The target is a single-stranded DNA-binding protein from Bacillaceae, one of a family that coats exposed DNA strands during replication and repair.

Target sequence: MGDINRCIVSGRLVKNPTLYYIERNNEQVAVCQFSIASDRGHRKNPNYIDIVVWREYGESCANHLVAGQEVTVDGKIVTRFRIDNGKNIKITELHAEEVKFGQKPKNESK

The site is formed mainly by a helix around target E56 to H64 and a strand running from target A96 to F101. The binder is a nanobody, and numbering is sequential along each chain.

Starting nanobody: QVQLVESGGGLVQAGGSLRLSCAASGSIWIFYLMGWYRQAPGKQRELVAAIKSDGSINYADSVKGRFTLSRDNAKNTVYLQMNSLKPEDTAVYYCNVRLARDYWGQGTQVTVSS

This is the structural model for those sequences.
Amino acid sequence: MGDINRCIVSGRLVKNPTLYYIERNNEQVAVCQFSIASDRGHRKNPNYIDIVVWREYGESCANHLVAGQEVTVDGKIVTRFRIDNGKNIKITELHAEEVKFGQKPKNESK
Amino acid sequence: QVQLVESGGGLVQAGGSLRLSCAASGSIWIFYLMGWYRQAPGKQRELVAAIKSDGSINYADSVKGRFTLSRDNAKNTVYLQMNSLKPEDTAVYYCNVRLARDYWGQGTQVTVSS
């Protein structure tokens, strides 16, 4: 029995996704990370939203997404902490359950 | 949410053919797996055929050589061409799409008469 946690945002990837692997419960788990710039309407500065996609779906996303690609991401907000110089730094990420393609970038960059 | 639209089921004589399709309406999803499962009365749901996002395809042994799974990359649609149908292929066929979790269609009945 948990609280409602749902977040749906769209935007364009800032750069190519990063794919890396971590060990969990004696198995290698893929982690795909990327950020999107999400337009705020009449403001100049977008919202920058950090996205995480786990496991095989993460590998699929990392293999299909490139910088500038428009996406819509549906998932859950997850927080974690990292120790930095003795202080807890709160990190907020959107853990994707669904990623849809939007418009492709006009010039595919590397 | 992912919405799956299935079509192509029906009644066909043994030796006949049917083509099932499953599409996400109006959207192109990044997926890990897409494919078909089936469930006959009194039996457990079983894999028929699935395609990974890298293009590799798995078939159940019982359908190899008779069924062909294909994908329209532009529409994120999978097709199951079912040839040389047998009465034992009679089942409800379910579209499955796996992203971070599994999504299922409502099922379409395939009935193969002798």

All structures and binding outcomes here are computer predictions, not measurements. Each trial is built on and compared with the reference, meaning the best design so far. Replacements are always in the binder.

## Trial 1: positions 28 and 53

The replacements are I to W at position 28 in CDR1 and S to Y at position 53 in CDR2. The predicted grip on the target tightens.

Binder W28 keeps the backbone hydrogen bond and packing that isoleucine has with target F101. Binder Y53 trades a hydrogen bond to target S60 for packing along the helix at target E59, S60, N63 and H64. Elsewhere, binder V2 leaves target E98, and binder A100 loses its backbone bond to target E97. Broader coverage of the helix may explain the gain, though neither replacement is tested alone. Both carry forward into the new reference.

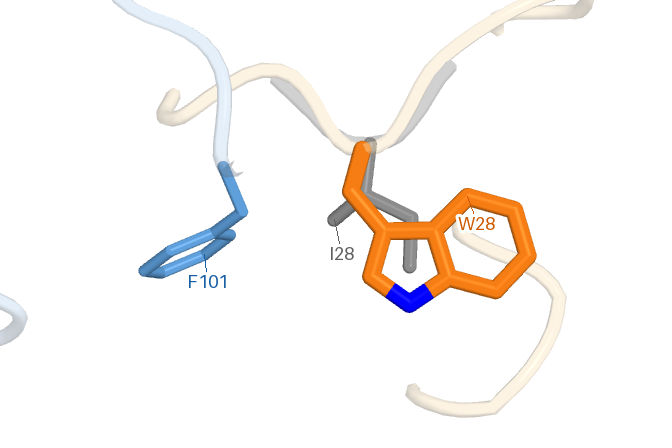
I to W at position 28 beside target F101, with the old side chain gray, the new one orange and the target blue. These views use one predicted model apiece and draw its polar contacts as dashes; the discussion ignores those that don't recur across predictions.

## Trial 2: positions 27, 99 and 100

For S to G at position 27 in CDR1, with L to R at position 99 and A to G at position 100 in CDR3, the model expects binding to fall sharply.

In the reference, binder L99 and A100 both rest against target Y57, and against target E98 and E97 respectively, while binder S27 only grazes target K100. The variant cannot be placed reliably. The glycines may make the loops too flexible, and arginine puts a charge where leucine supplies nonpolar packing. The reference stays.

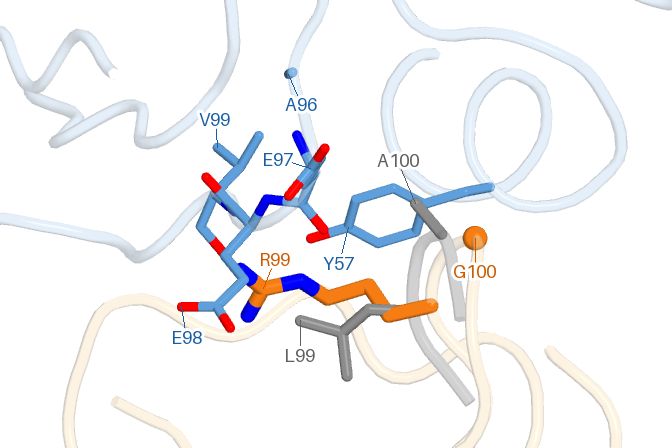
L to R at position 99 and A to G at position 100, overlaid on the reference pose near target Y57, E97 and E98.

## Trial 3: positions 30, 32 and 103

The binder with I to L at position 30, Y to Q at position 32 and Y to K at position 103 is a far weaker predicted hit than the reference.

In CDR1, binder I30 sits between helix and strand, touching target Y57, S60, C61, H64, L65, V99 and F101, and binder Y32 covers target E56 and S60. In CDR3, binder Y103 hydrogen-bonds to target E98. No dependable pose emerges, so a poor fit of leucine's different branching is only one possible cause. Nothing is kept.

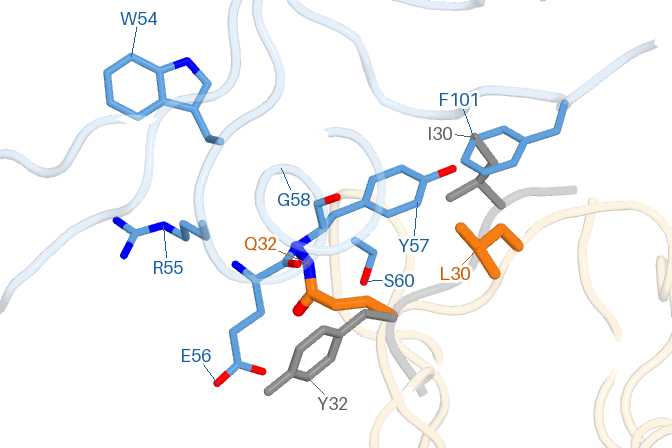
I to L at position 30 and Y to Q at position 32, with target E56, Y57, S60 and F101.

## Trial 4: positions 32, 101 and 103

This trial makes Y to D at position 32, R to Y at position 101 and Y to W at position 103. The modelled grip loosens greatly.

The variant's placement is uncertain. Tyrosine cannot form the salt bridges that binder R101 in CDR3 makes with target E97 and E98, and aspartate would sit near target E56. Both shifts in charge plausibly suit this acidic surface poorly. The reference is unchanged.

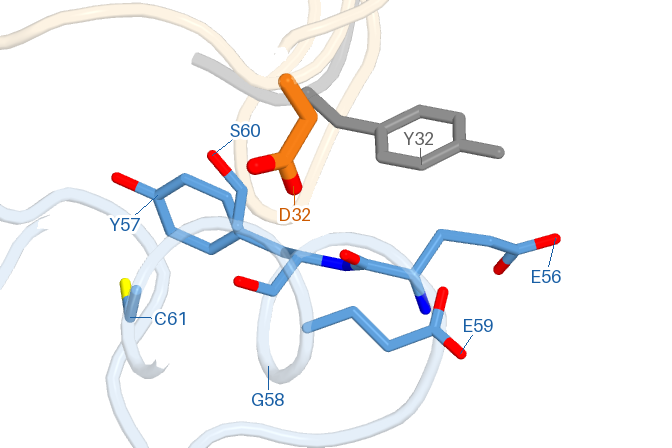
Y to D at position 32, overlaid on the reference pose beside target E56 to C61.

## Trial 5: positions 28 and 99

For W to Y at position 28 and L to K at position 99, the model expects binding to drop steeply.

Binder Y28 retains the contacts with target F101. Binder K99 still lies against target Y57 and E98, and adds a salt bridge to the latter. These contacts do not explain the loss, although partly burying a lysine can cost more than its salt bridge returns. Both replacements are dropped.

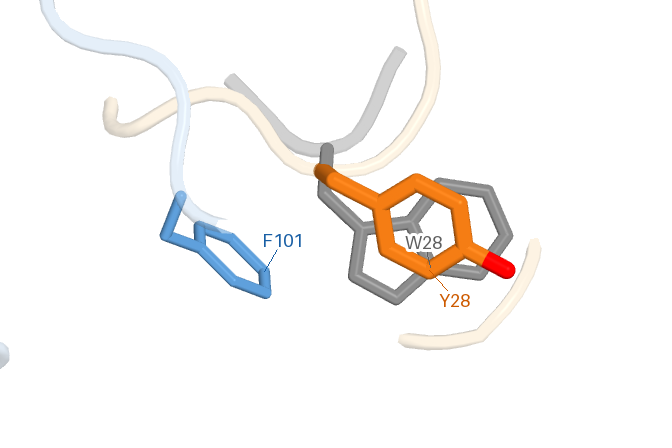
W to Y at position 28 beside target F101.

## Trial 6: positions 29, 31 and 99

With W to Y at position 29, F to L at position 31 and L to I at position 99, the binder is predicted to be a much weaker hit.

In the reference CDR1, W29 lies across target E98, V99 and K100, and the backbone of F31 bonds to target S60. The replacements look conservative, yet the model finds no convincing pose. A smaller ring on the strand, or altered branching beside target Y57, could disturb the fit. The reference stands.

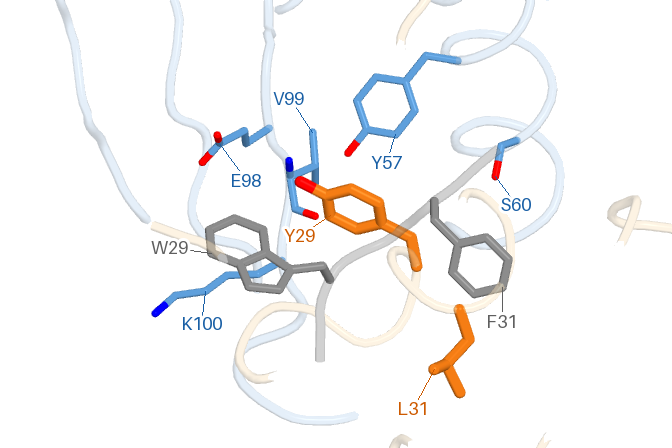
W to Y at position 29 and F to L at position 31, overlaid on the reference pose near target S60, E98 and K100.

## Trial 7: positions 32, 53 and 99

The replacements are Y to F at position 32, Y to E at position 53 and L to K at position 99. The computed grip becomes far looser.

New contacts cannot be assigned with confidence. Glutamate removes the ring that covers the helix and may repel target E59, while phenylalanine removes a hydroxyl near target E56. Lysine at binder position 99 again accompanies a large loss, though not in isolation. None carries forward.

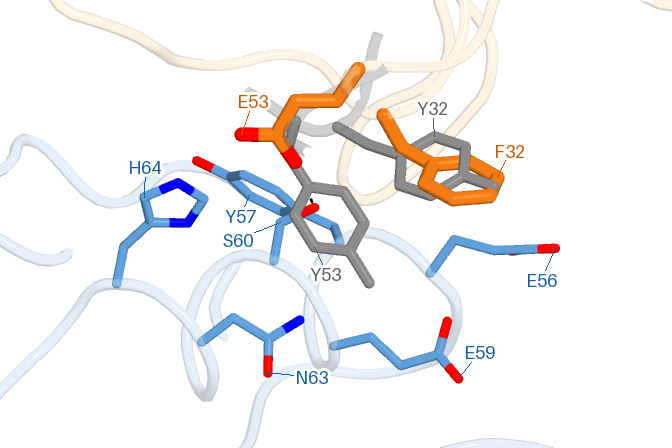
Y to E at position 53 and Y to F at position 32, with target E56, E59, S60, N63 and H64.

## Trial 8: positions 29 and 101

For W to M at position 29 and R to K at position 101, the model expects binding to fall.

Binder M29 still reaches target E98 and K100 but not V99. Binder K101 has no lasting contact, whereas arginine pairs with target E97 and E98, and binder Y103 stops packing against target E98. Positive charge alone seems insufficient for those salt bridges, perhaps because lysine lacks arginine's reach and broad hydrogen-bonding head. Either replacement could cause the decline, and neither is kept.

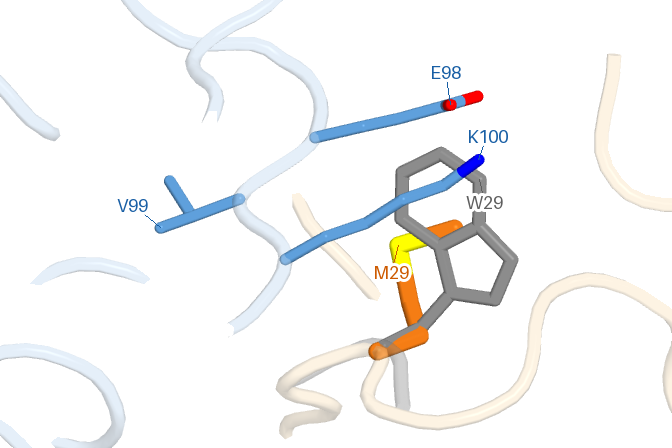
W to M at position 29 against target E98, V99 and K100.

## Trial 9: positions 99 and 103

The binder with L to F at position 99 and Y to D at position 103 is modelled as a far weaker hit.

Both original side chains touch target E98, and the variant has no trustworthy pose. Aspartate may repel that glutamate, and a rigid phenylalanine may crowd target Y57. The reference remains.

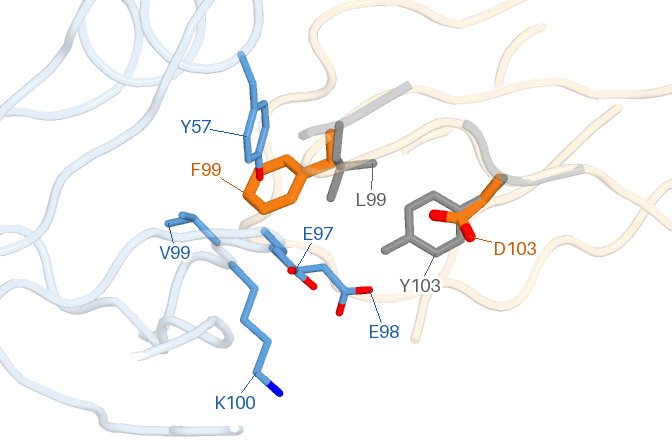
L to F at position 99 and Y to D at position 103, overlaid on the reference pose near target Y57 and E98.

## Trial 10: positions 32 and 100

This trial combines Y to S at position 32 with A to I at position 100. The predicted grip slackens severely.

Serine removes the ring over target E56 and S60. Isoleucine adds bulk where alanine fits against target Y57 and E97, which could push CDR3 off the strand. The model does not settle on a pose, and this pair cannot separate the two effects. The variant is set aside.

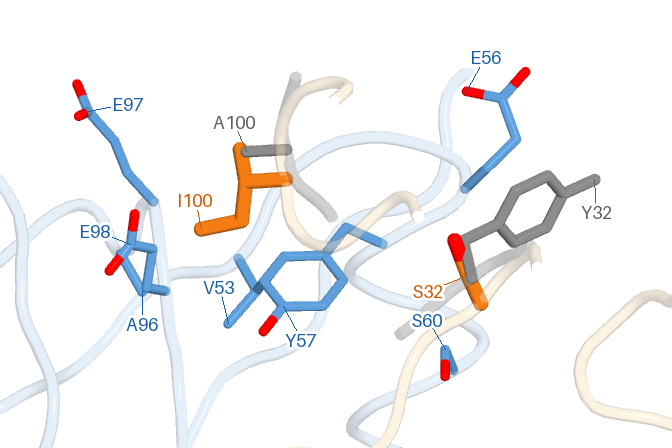
Y to S at position 32 and A to I at position 100, overlaid on the reference pose near target E56, Y57, S60 and E97.

## Trial 11: positions 29 and 103

For W to G at position 29 and Y to F at position 103, the model expects a large fall in binding.

Glycine strips away the side chain covering target E98 to K100, and phenylalanine lacks tyrosine's hydroxyl for bonding to target E98. Lost packing and a floppier CDR1 seem a likely cause, but there is no reliable structure to confirm it. Neither replacement is retained.

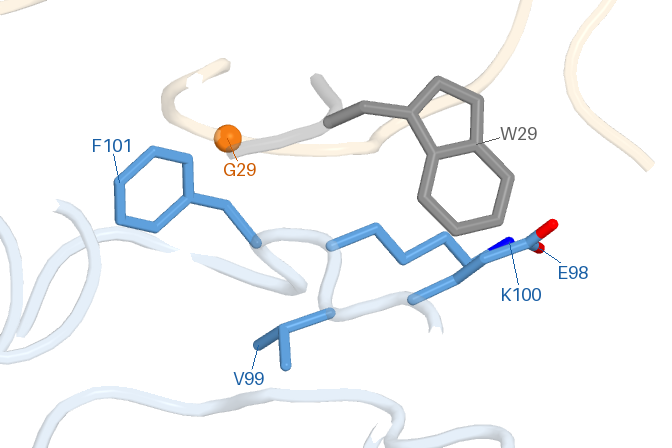
W to G at position 29, overlaid on the reference pose beside target E98 to F101.

## Trial 12: positions 29, 30 and 99

With W to F at position 29, I to L at position 30 and L to F at position 99, the binder is a much weaker predicted hit.

The original residues cover the target's strand, its Y57 and the pocket between helix and strand. All three positions stay hydrophobic, yet the binding pose becomes uncertain, which suggests that shape matters as well as nonpolar character. The reference stays.

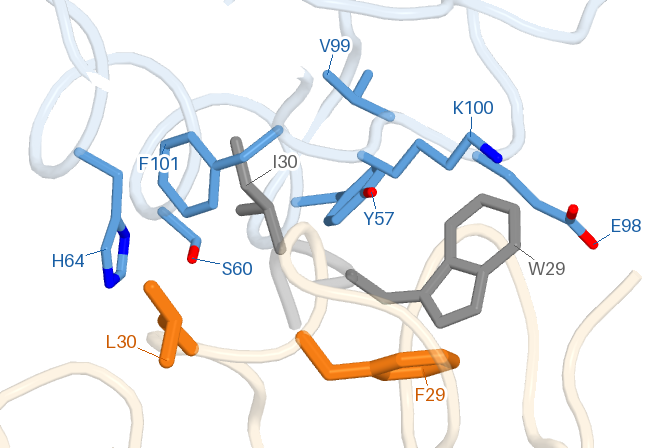
I to L at position 30 and W to F at position 29, overlaid on the reference pose near target Y57, E98, V99 and F101.

## Trial 13: positions 30, 32 and 103

The replacements are I to V at position 30, Y to S at position 32 and Y to H at position 103. The modelled grip tightens.

Binder V30 no longer reaches target H64 or L65, but keeps the rest of the pocket and its backbone bonds to target Y57 and V99. Binder S32 still touches target E56 and adds a hydrogen bond to the backbone of target Y57. Binder H103 only brushes target E98, so the former hydrogen bond there appears dispensable.

Nearby, binder K52 gains a salt bridge to target E56, binder Y53 packs against the same residue, and binder A100 regains its backbone bond to target E97. Smaller side chains may let the loops seat more closely. S32 also appears in the losing variant of trial 10, so the credit belongs to the combination. All three carry forward into the new reference.

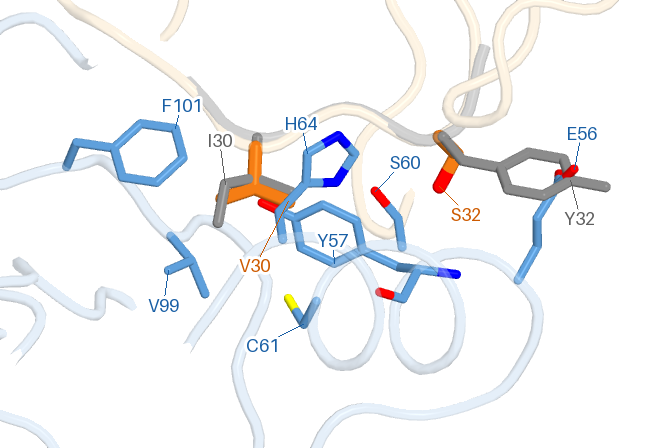
I to V at position 30 and Y to S at position 32, with target E56, Y57, S60, V99 and F101.

## Trial 14: positions 30, 31 and 53

For V to I at position 30, F to Y at position 31 and Y to K at position 53, the model expects binding to fall a long way.

No clear pose is found. Isoleucine fits the pocket in earlier references, so suspicion falls more on the other replacements. Lysine gives up the ring spanning target E56, E59, S60, N63 and H64, and the added hydroxyl may disturb position 31, whose backbone bonds to target S60. None is kept.

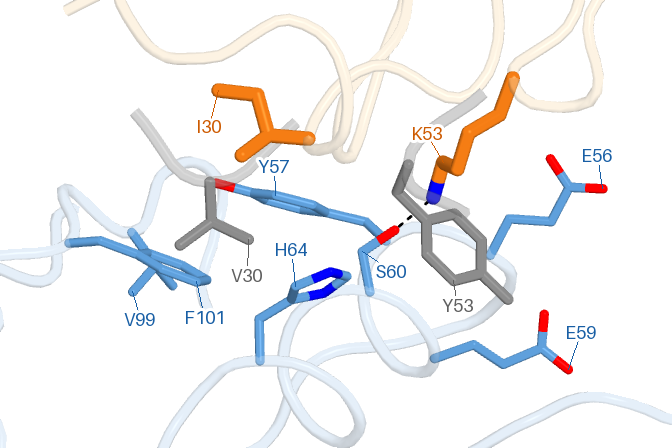
V to I at position 30 and Y to K at position 53, with target Y57, E59, S60, H64 and F101.

## Trial 15: positions 28, 29 and 32

The binder with W to N at position 28, W to S at position 29 and S to Y at position 32 is computed to be a far weaker hit.

In the reference, binder W28 meets target F101, K104 and P105, and binder W29 meets target E98 and K100. Small polar residues probably forfeit much of that surface, and tyrosine is unlikely to reproduce serine's bond to target Y57. The variant's own contacts are unresolved. The reference is unchanged.

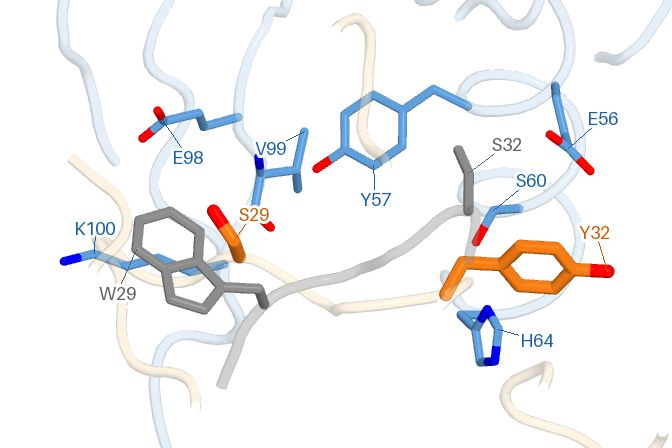
S to Y at position 32 and W to S at position 29, overlaid on the reference pose near target E56, Y57, E98 and K100.

## Trial 16: positions 29, 52 and 99

This trial makes W to L at position 29, K to R at position 52 in CDR2 and L to G at position 99. The predicted grip loosens greatly.

Binder L29 still touches target E98 and K100, and binder R52 keeps the salt bridge to target E56. Binder G99, however, leaves target E98 and hardly reaches target Y57, to which binder S32 also loses its bond. Binder Y53 gains a hydrogen bond to target E59 but leaves target H64. Poorer packing around target Y57 is a plausible cause, though it is not isolated. The reference stands.

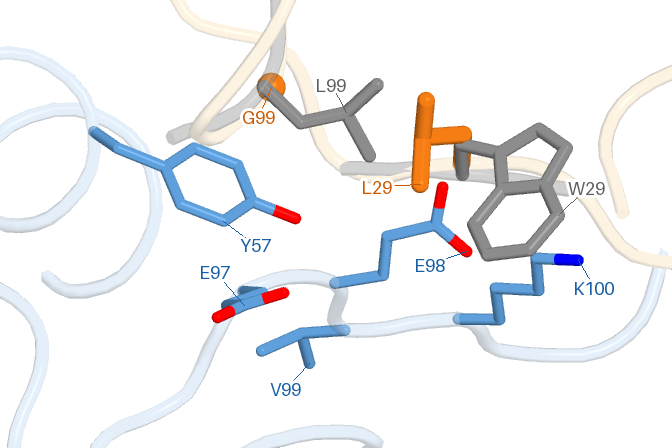
W to L at position 29 and L to G at position 99, with target Y57, E98 and K100.

## The resulting design

The best design is the reference from trial 13, which is predicted to bind far better than the start. It carries W28, V30, S32, Y53 and H103.

Final sequence: QVQLVESGGGLVQAGGSLRLSCAASGSWWVFSLMGWYRQAPGKQRELVAAIKYDGSINYADSVKGRFTLSRDNAKNTVYLQMNSLKPEDTAVYYCNVRLARDHWGQGTQVTVSS

Its interface is modelled with confidence. It includes a hydrogen bond from the backbone of binder A74, in the framework, to target K104, and a possibly unfavorable approach of binder R101 to the like charge of target R6.

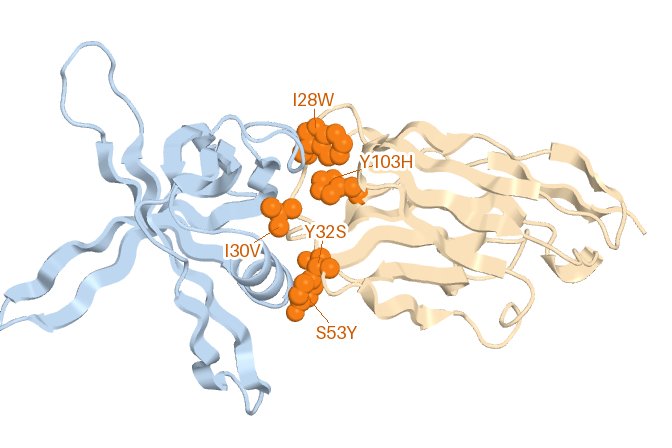
The whole final complex, with the target pale blue, the binder pale orange and side chains that differ from the start as orange spheres.

## What this target wants

The predictions favor a CDR1 that pairs its backbone with the target strand at V99 and F101. Large aromatics suit binder positions 28 and 29, and a beta-branched hydrophobic residue suits position 30, in the pocket between helix and strand. The best combination has valine there, with serine at 32 and histidine at 103.

Along the target helix, they favor tyrosine at binder position 53 and lysine at 52, facing target E56. In CDR3, they favor leucine at 99 and alanine at 100 against target Y57, with arginine at 101 reaching target E97.

They argue against acidic residues facing the target's glutamates, a smaller side chain at binder position 29, leucine at 30, and changes of size, shape or charge at 99 and 100. Every trial combines replacements, so these preferences for single positions remain inferences.